Designing a nanobody against a Thermicanus WYL domain-containing protein

Target, the WYL domain-containing protein from Thermicanus: MRVLLRKALSQQRPIEVIYLDEKGLLTQRVIQVYHFDETHLFGYCFLRREPRTFRLDRILAMTETGKKRSKKIPV

Starting nanobody, numbered sequentially along its chain: QVQLQESGGGLVQAGGSLRLSCAASGRTDSLFAMGWFRQAPGKEREFVAAVILSFDLAYYADSVKGRFTISRDNAKNTVFLQMNSLKPEDTAVYYCAGEESGEFYVSNGNFKYWGKGTQVTVSS

Backbone model:
């Protein structure tokens, strides 16, 4: 996860994520990453059209934009 | 415009294994997720497992995690549910479901397309 986030920041490319919010809603989102730390990602969410903060432990999958490859993430 | 057909149900002893199949036909390229729900007599339908097709990401209910594995055959638009270490409480009709939107609630599973179901019976 951190390697992909650092790459997205350096390349200024959006990422695609599968995010599970605290209400149990699973969504696909495209995010332009602004910064991240050990627990959170801050970025522009194209689904909601606004900047938002995301918990890293709620990101079930992450990939580079435009290409969706399988990634096993135990939940 | 998606049709789902389950197969592979049957009778199995506790501790045994069973593999369910769900063949999807029609406009299957519109699907975001496919998954499995189950309903025991007198109980509400409950979520079992789903795969997010574009990510090949599996998500499981806590009650089956570590025992069940969802997988797929992309060439045949088929999703499988490998059920291991089966228990009598796994006895239910298992339904295949499909969803087109990029979101769903994992608890209630408001999926758009449903199969007719296949019976799984686990004897003690």
């Amino acid at each position: 996860m951190r390697v992909l986030l650092r790459k997205a920041l350096s390349q200024q490319r959006p990422i695609e994520v599968i995010y599970l919010d605290e209400k149990g809603l699973l969504t696909q989102r495209v995010i332009q990453v602004y910064h991240f730390d050990e627990t959170h990602l801050f970025g522009y969410c194209f689904l909601r059209r606004e900047p938002r903060t995301f918990r890293l432990d709620r990101i079930l999958a992450m990939t580079e934009t435009g290409k969706k490859r399988s990634k096993k993430i135990p939940v | 415009q998606v049709q789902l057909q389950e197969s592979g149900g049957g009778l199995v002893q506790a501790g045994g294994s069973l593999r369910l199949s769900c063949a999807a036909s029609g406009r299957t390229d519109s699907l975001f997720a496919m998954g499995w729900f189950r309903q025991a007599p007198g109980k509400e339908r409950e979520f079992v497992a789903a795969v997010i097709l574009s990510f090949d990401l599996a998500y499981y209910a806590d009650s089956v995690k570590g025992r069940f594995t969802i997988s797929r055959d992309n060439a045949k638009n088929t999703v499988f549910l490998q059920m291991n270490s089966l228990k009598p409480e796994d006895t239910a009709v298992y339904y295949c479901a499909g969803e087109e939107s990029g979101e769903f609630y994992v608890s209630n599973g408001n999926f758009k397309y449903w199969g007719k179901g296949t019976q799984v019976t686990v004897s003690s």

All structures and binding outcomes below were computed, and none was measured.

1. The first mutant carried Ser54Thr in the binder's CDR2, and the predicted effect was detrimental. Ser54 had only grazed target Gln28 and Arg69, yet with threonine no reliable complex emerged. Such light contacts did not explain the loss, though a β-branched side chain may have suited the loop poorly. The starting design remained the current lead.

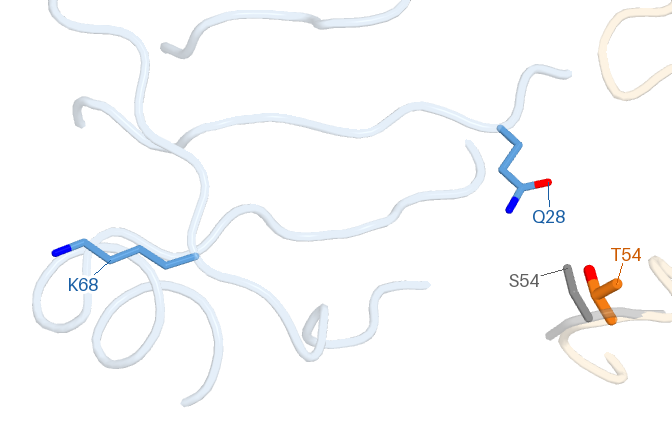
Ser54Thr near target Gln28 and Lys68, with the old side chain gray, the new one orange and target residues blue, as in all close-ups. These views use one predicted model apiece and draw its polar contacts as dashes; only those that persist from model to model count as bonds in the text.

2. Under Ser54Tyr, Phe55Tyr and Tyr59Leu, all in CDR2, interaction with the target was predicted to be favoured. Tyr55 kept the ring packing on target Glu16, Ile18, Ala61 and Thr63 and added hydrogen bonds to Glu16 and Gln28. Tyr54 stayed peripheral, while Leu59 traded tyrosine's packing on target Leu20 and Leu60 for slight contact with Leu26 and Leu60. No mutation could be credited individually, and all three entered the current lead.

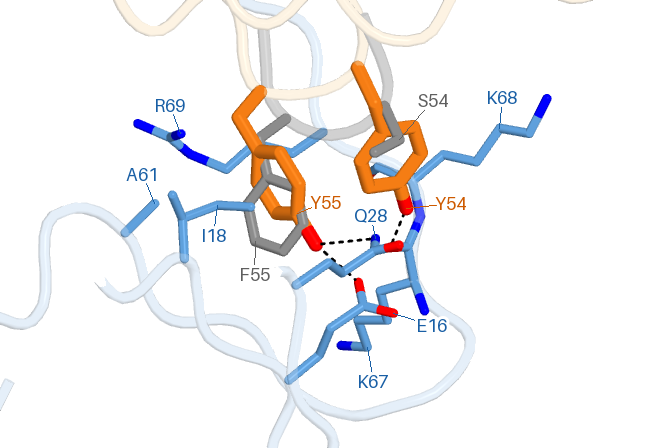
Phe55Tyr and Ser54Tyr with target residues including Glu16, Ile18, Gln28 and Arg69.

3. Once Leu59Gly, Glu103Asp and Phe104Leu were introduced, binding was expected to fall far below the current lead's. In CDR3, Glu103 had formed a salt bridge with target Arg48, and Phe104 had packed on target Leu26 while pairing with its backbone. The mutant could not be placed reliably. All three side chains had shrunk, perhaps costing reach and hydrophobic cover.

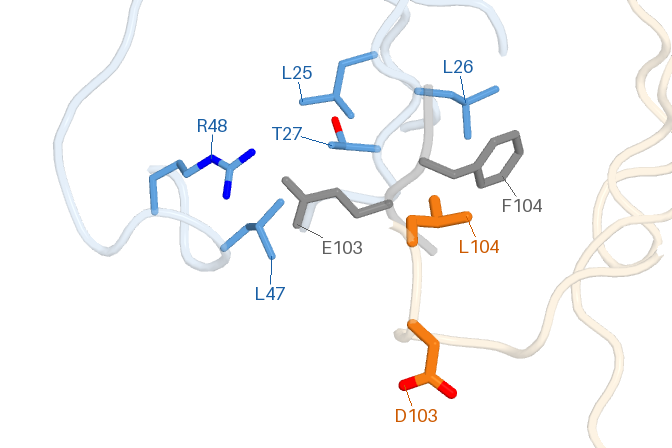
Phe104Leu and Glu103Asp laid onto the earlier pose, near target Leu26, Thr27 and Arg48.

4. The mutant with Tyr55Phe, Phe104Asn and Tyr105Gln might well bind far less tightly than the current lead, by prediction. The binder's rings at 104 and 105 had rested on target Leu26 and on Lys23 and Leu25, respectively. No convincing pose remained, plausibly because polar amides cover leucines poorly, though Tyr55 had also lost its hydroxyl.

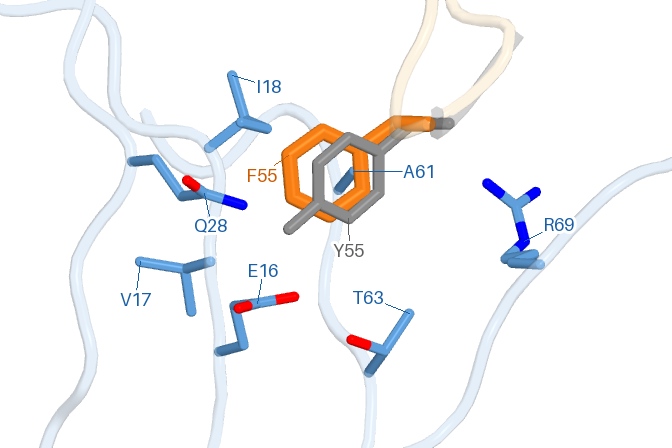
Tyr55Phe laid onto the earlier pose, near target Glu16, Ile18 and Gln28.

5. Ile52Phe, Tyr54Arg and Tyr55Trp together pushed predicted binding sharply downward. Binder Ile52 had packed on target Leu26, and Tyr54 had lain at the rim near target Lys67 and Arg69. The model settled on no arrangement. Crowding at 52 or charge repulsion at 54 could have contributed, but neither was separated from the larger ring at 55.

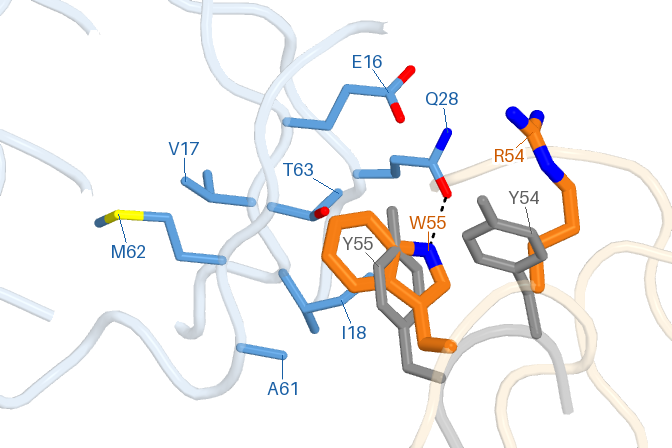
Tyr55Trp and Tyr54Arg with target residues including Glu16, Ile18, Gln28 and Thr63.

6. For Asp56Phe, Leu59Phe and Gly102Tyr, the computed strength of binding shrank greatly. In the binder, Asp56 had made no lasting contact, Leu59 only a marginal one, and Gly102 a backbone hydrogen bond to target Gln28. With three new rings the pose became uncertain, and the old contacts did not identify a cause.

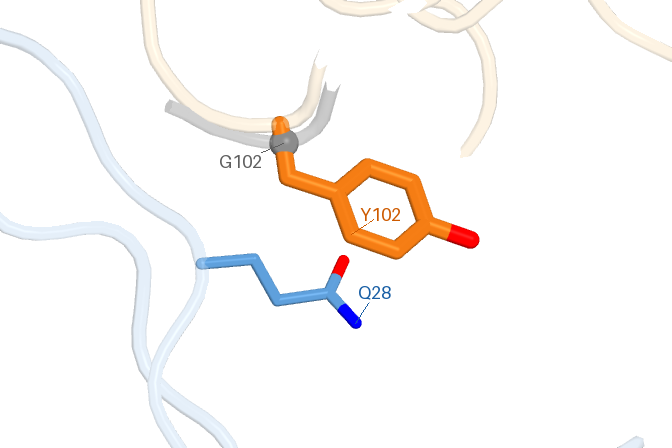
Gly102Tyr beside target Gln28.

7. Phe104Arg was assessed by itself, and the prediction was strongly detrimental. Phe104 had both paired with the backbone of target Leu26 and covered its side chain. Arginine could in principle keep the backbone bond, so the loss of a reliable pose suggested that the hydrophobic ring itself mattered.

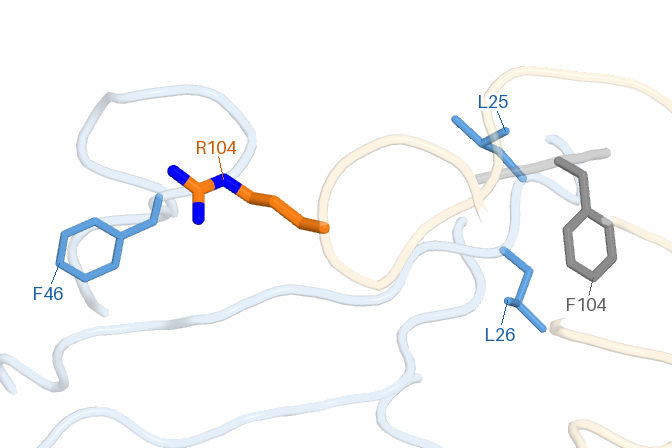
Phe104Arg laid onto the earlier pose, near target Leu25, Leu26 and Phe46.

8. Under Tyr55Phe alone, the predicted interaction was essentially unaffected. The hydrogen bonds to target Glu16 and Gln28 disappeared, but the ring still packed on Glu16, Ile18, Ala61 and Thr63 and now reached Met62. Binder Phe32 and Ile52 also gained contact with target Ile18. The hydroxyl thus seemed dispensable, which pointed to the CDR3 mutations as the trouble in mutant 4. The current lead kept Tyr55.

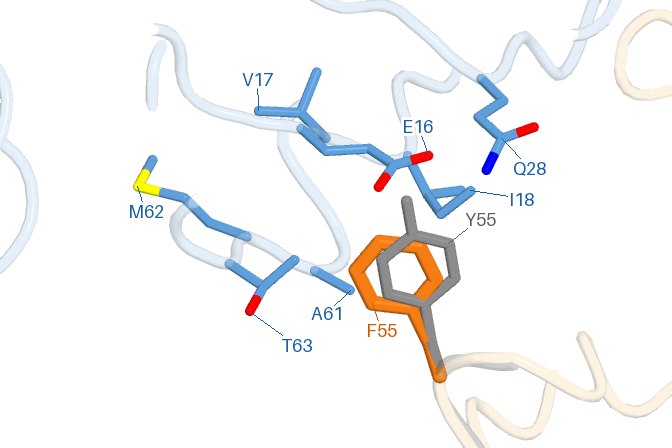
Tyr55Phe, with the old binder laid onto the new pose, near target Glu16, Ile18, Gln28 and Met62.

9. With Phe32Met, Gly102Ser and Tyr105Arg, binding was expected to decrease steeply relative to the current lead. Phe32, in CDR1, had packed on target Leu26 and Gln28, and Tyr105 on target Lys23 and Leu25. No dependable complex was found. Two rings had been removed and a positive charge introduced near the target's lysine, and either might have hurt.

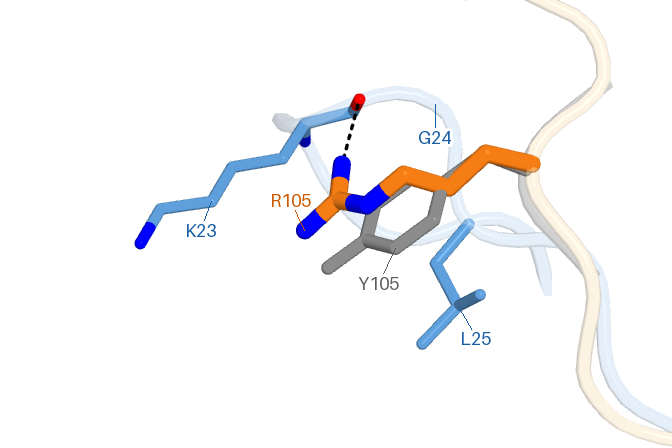
Tyr105Arg near target Lys23, Gly24 and Leu25.

10. Taken alone, Leu59Tyr was predicted to bind far less tightly than the current lead. Leu59 had only brushed target Leu26 and Leu60, and restoring tyrosine left the pose unresolved. This supported leucine here, although the contacts did not explain why. Tyr59 had packed against the target in the starting design, so its effect probably depended on neighbouring binder residues.

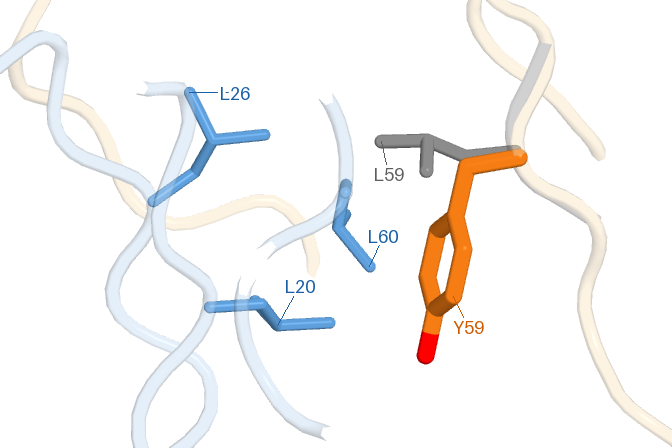
Leu59Tyr laid onto the earlier pose, near target Leu20, Leu26 and Leu60.

11. Tyr54Ser, Glu103Asp and Tyr105Arg drove modelled binding far downward. Tyr54 had contributed little contact, whereas Glu103 had reached target Arg48 and Tyr105 had covered target Leu25. No trustworthy pose emerged. Asp103 and Arg105 had each appeared in another mutant that fared badly, which cast suspicion on both without isolating either.

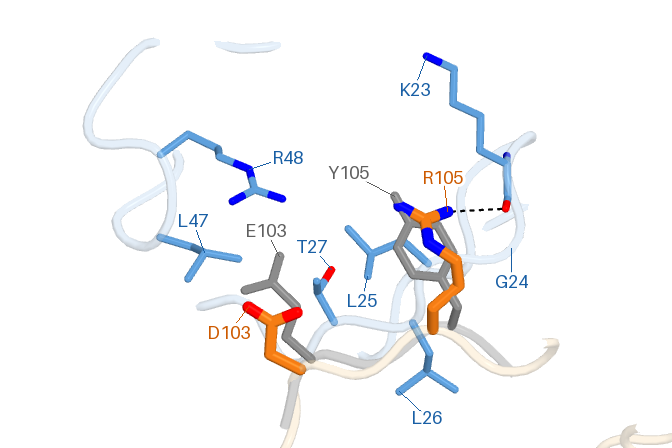
Glu103Asp and Tyr105Arg with target residues including Lys23, Leu25, Thr27 and Arg48.

12. For Ile52Arg, Gly102Glu and Glu103Arg, predicted binding weakened greatly. Ile52 had packed on target Leu26, Gly102 had bonded to the backbone of Gln28, and Glu103 had paired with Arg48. The mutant had no clear placement. A charge beside the target's leucine and a reversed charge facing its arginine were both plausible liabilities.

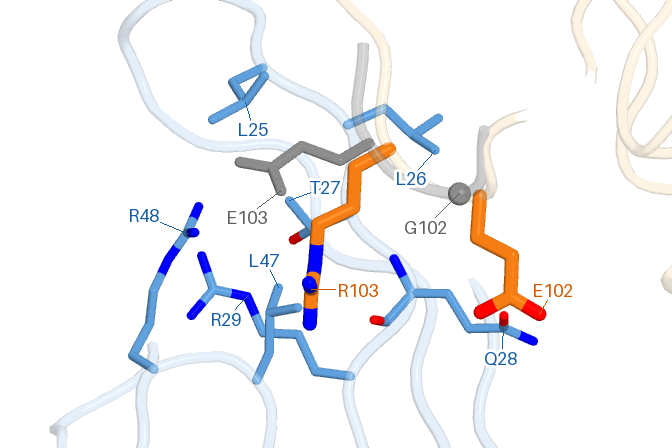
Glu103Arg and Gly102Glu laid onto the earlier pose, near target Gln28, Arg29 and Arg48.

13. The computed verdict on Ile52Leu, Gly102Val and Glu103His was strongly detrimental. The binder shifted, with Leu52 still on target Leu26. Val102 packed on target Gln28 without glycine's backbone bond, while His103 bonded to that backbone and packed on Thr27 and Leu47, giving up the Arg48 salt bridge. Binder Tyr55 also lost its packing on target Glu16 and Thr63. The new contacts apparently did not compensate.

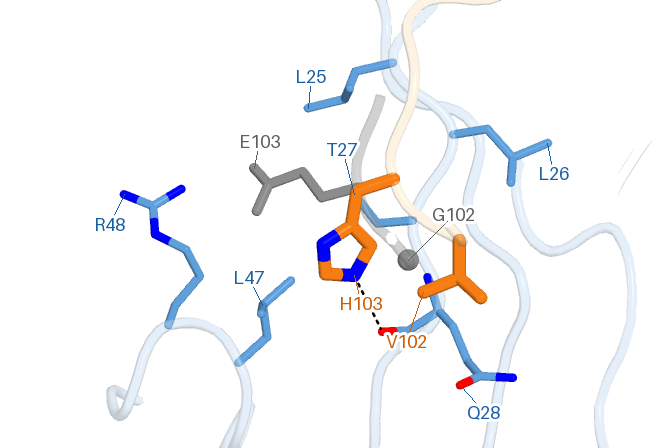
Glu103His and Gly102Val with target residues including Thr27, Gln28, Leu47 and Arg48.

14. Under Ile52Trp, interaction with the target was predicted to be heavily disfavoured. Isoleucine had packed on target Leu26, and tryptophan yielded no credible complex. Since both are hydrophobic, shape was the likelier problem, with the broad indole perhaps unable to fit.

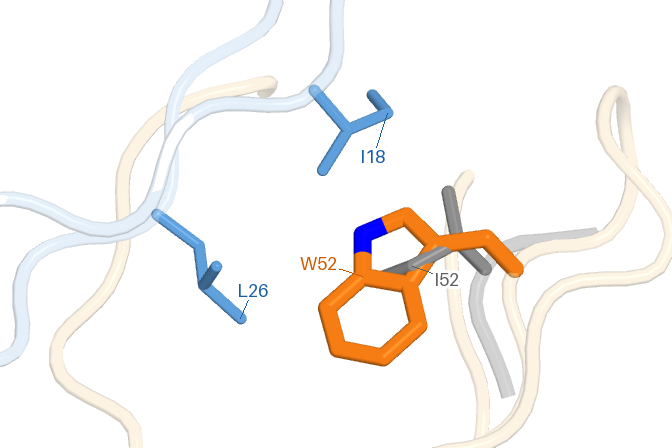
Ile52Trp near target Ile18 and Leu26.

15. Once Tyr54Ser, Tyr55Phe and Gly102Arg were combined, binding was expected to increase. Arg102 kept the backbone hydrogen bond to target Gln28 and added packing against that residue, which glycine could not offer. Ser54 stayed peripheral, Phe55 retained its patch without the hydrogen bonds, and binder Phe32 and Ile52 regained target Ile18. Arg102 was a plausible contributor but was not isolated. This mutant became the current lead, with Leu59 retained.

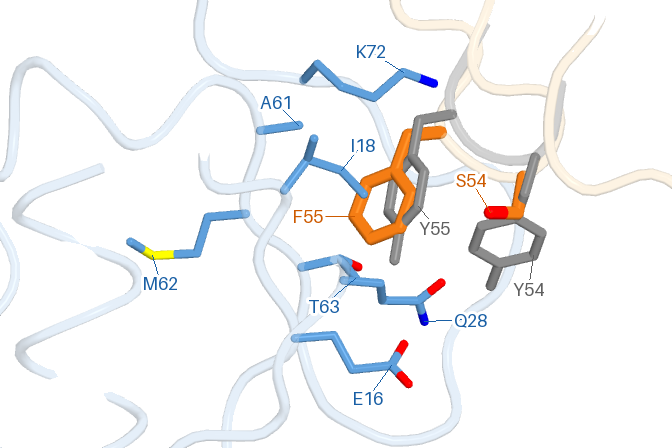
Tyr55Phe and Tyr54Ser with target residues including Glu16, Ile18, Gln28 and Thr63.

16. The mutant with Phe55Trp, Arg102Asn and Tyr105Ile might well bind as tightly as the current lead, according to the model. Trp55 spread onto target Val17, Met62 and Arg69 and hydrogen-bonded to Gln28, while Asn102 preserved arginine's contacts. Ile105 kept target Leu25 but lost Lys23 and Gly24, and binder Phe32 and Ile52 left target Ile18. Gains and losses may have cancelled, and the current lead stood.

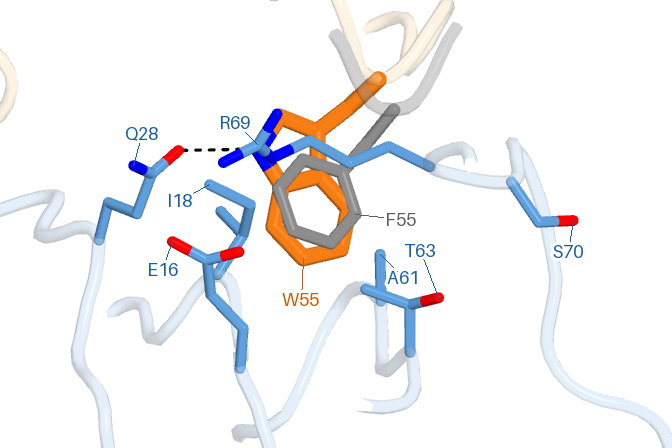
Phe55Trp with target residues including Glu16, Ile18, Gln28 and Arg69.

17. Ser54Thr, Leu57Val and Glu103Ala pushed predicted binding downward. Ala103 lost the salt bridge to target Arg48 and barely reached Leu25 and Thr27. The shorter Val57 kept target Leu60 but exchanged Ile18 for Ala61, and Thr54 only skimmed Gln28. The missing salt bridge was a likely cost, although Thr54 had also been unfavourable alone.

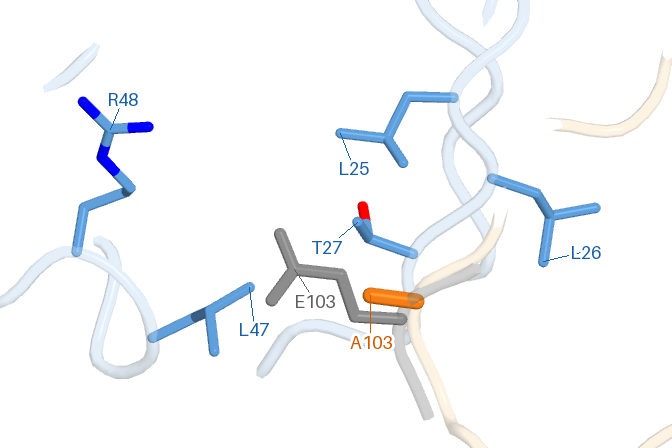
Glu103Ala near target Leu25, Thr27 and Arg48.

18. For Phe32Pro, Ser54Ala and Asp56Ser, the modelled strength of binding dropped sharply. Phe32 had packed on target Ile18, Leu26 and Gln28, while the other two binder residues had made little or no contact. No reliable pose survived. Proline removed the aromatic ring and may have distorted CDR1, but its share of the loss was unknown.

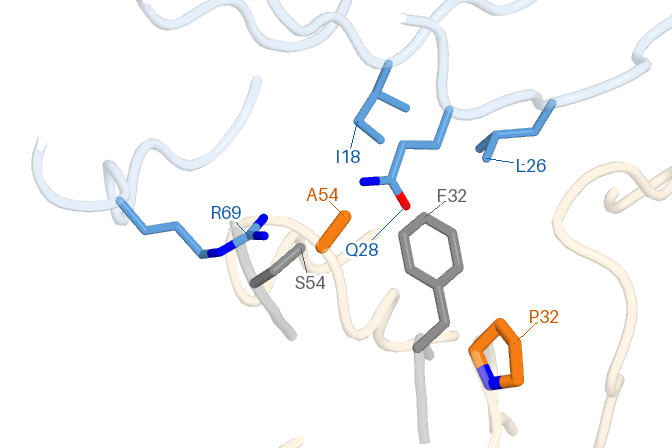
Phe32Pro and Ser54Ala near target Ile18, Leu26, Gln28 and Arg69.

19. Asn110Gly, in CDR3, was judged beneficial in the prediction. Neither residue made lasting contact with the target, and binder Phe32 even lost its packing on target Ile18 and Leu26. Direct contacts at 110 therefore did not explain the gain, though glycine's backbone freedom may have helped CDR3 adopt its bound shape. This mutant became the current lead.

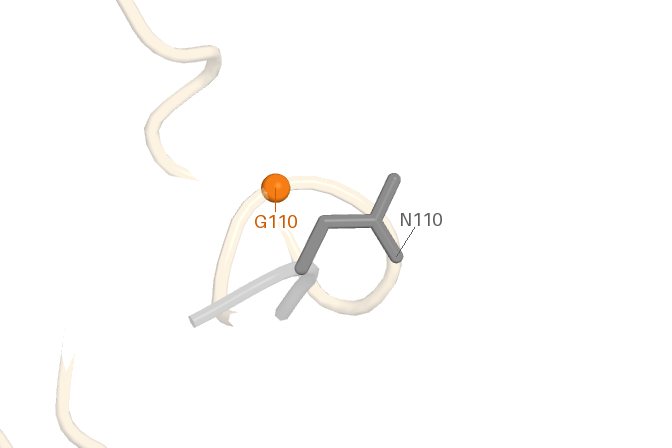
Asn110Gly, with no target residue close enough to be drawn.

Mutant 19 was the best design overall, with a confidently modelled interface and far better predicted binding than the starting nanobody. It differed from the start by Tyr59Leu, Gly102Arg and Asn110Gly.

Final sequence: QVQLQESGGGLVQAGGSLRLSCAASGRTDSLFAMGWFRQAPGKEREFVAAVILSFDLALYADSVKGRFTISRDNAKNTVFLQMNSLKPEDTAVYYCAGEESREFYVSNGGFKYWGKGTQVTVSS

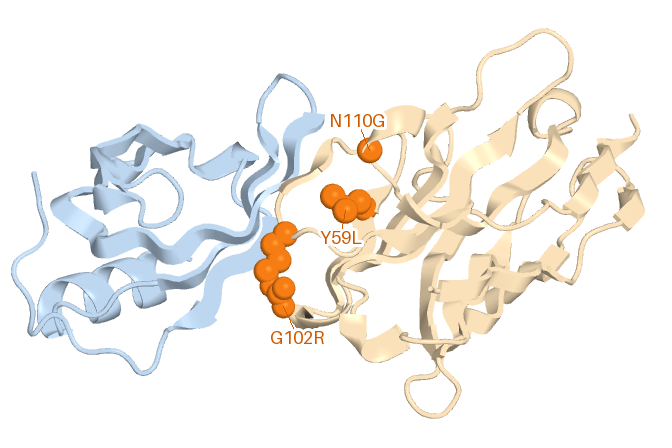
The whole final complex, with the target pale blue, the binder pale orange and side chains that differ from the start as orange spheres.

The predictions favoured a CDR3 running along the target's strand, with binder positions 102, 104 and 106 hydrogen-bonded to the backbones of target Gln28, Leu26 and Gly24. Arginine at 102 also packed on Gln28 and formed a further hydrogen bond to it, and asparagine was tolerated there in one combination. The preferred side chains further along were glutamate at 103 to reach target Arg48, phenylalanine at 104 and valine at 106 to cover Leu26, and tyrosine or perhaps another hydrophobic residue at 105 against Leu25.

In CDR2, the predictions favoured an aromatic ring at 55 over target Glu16, Ile18, Ala61 and Thr63, with a hydroxyl optional. Aliphatic Ile52 and Leu57 covered target Ile18 and the nearby leucines, and Phe32 from CDR1 rested on target Gln28. Leu59 and Gly110 were preferred despite making little or no contact.

The clearest things to avoid, each predicted to be harmful as a single mutation, were tryptophan at 52, threonine at 54, arginine at 104 and a return to tyrosine at 59. Replacing Glu103 or Phe32, or putting a polar or charged residue at 105, also accompanied predicted losses, although only alongside other mutations.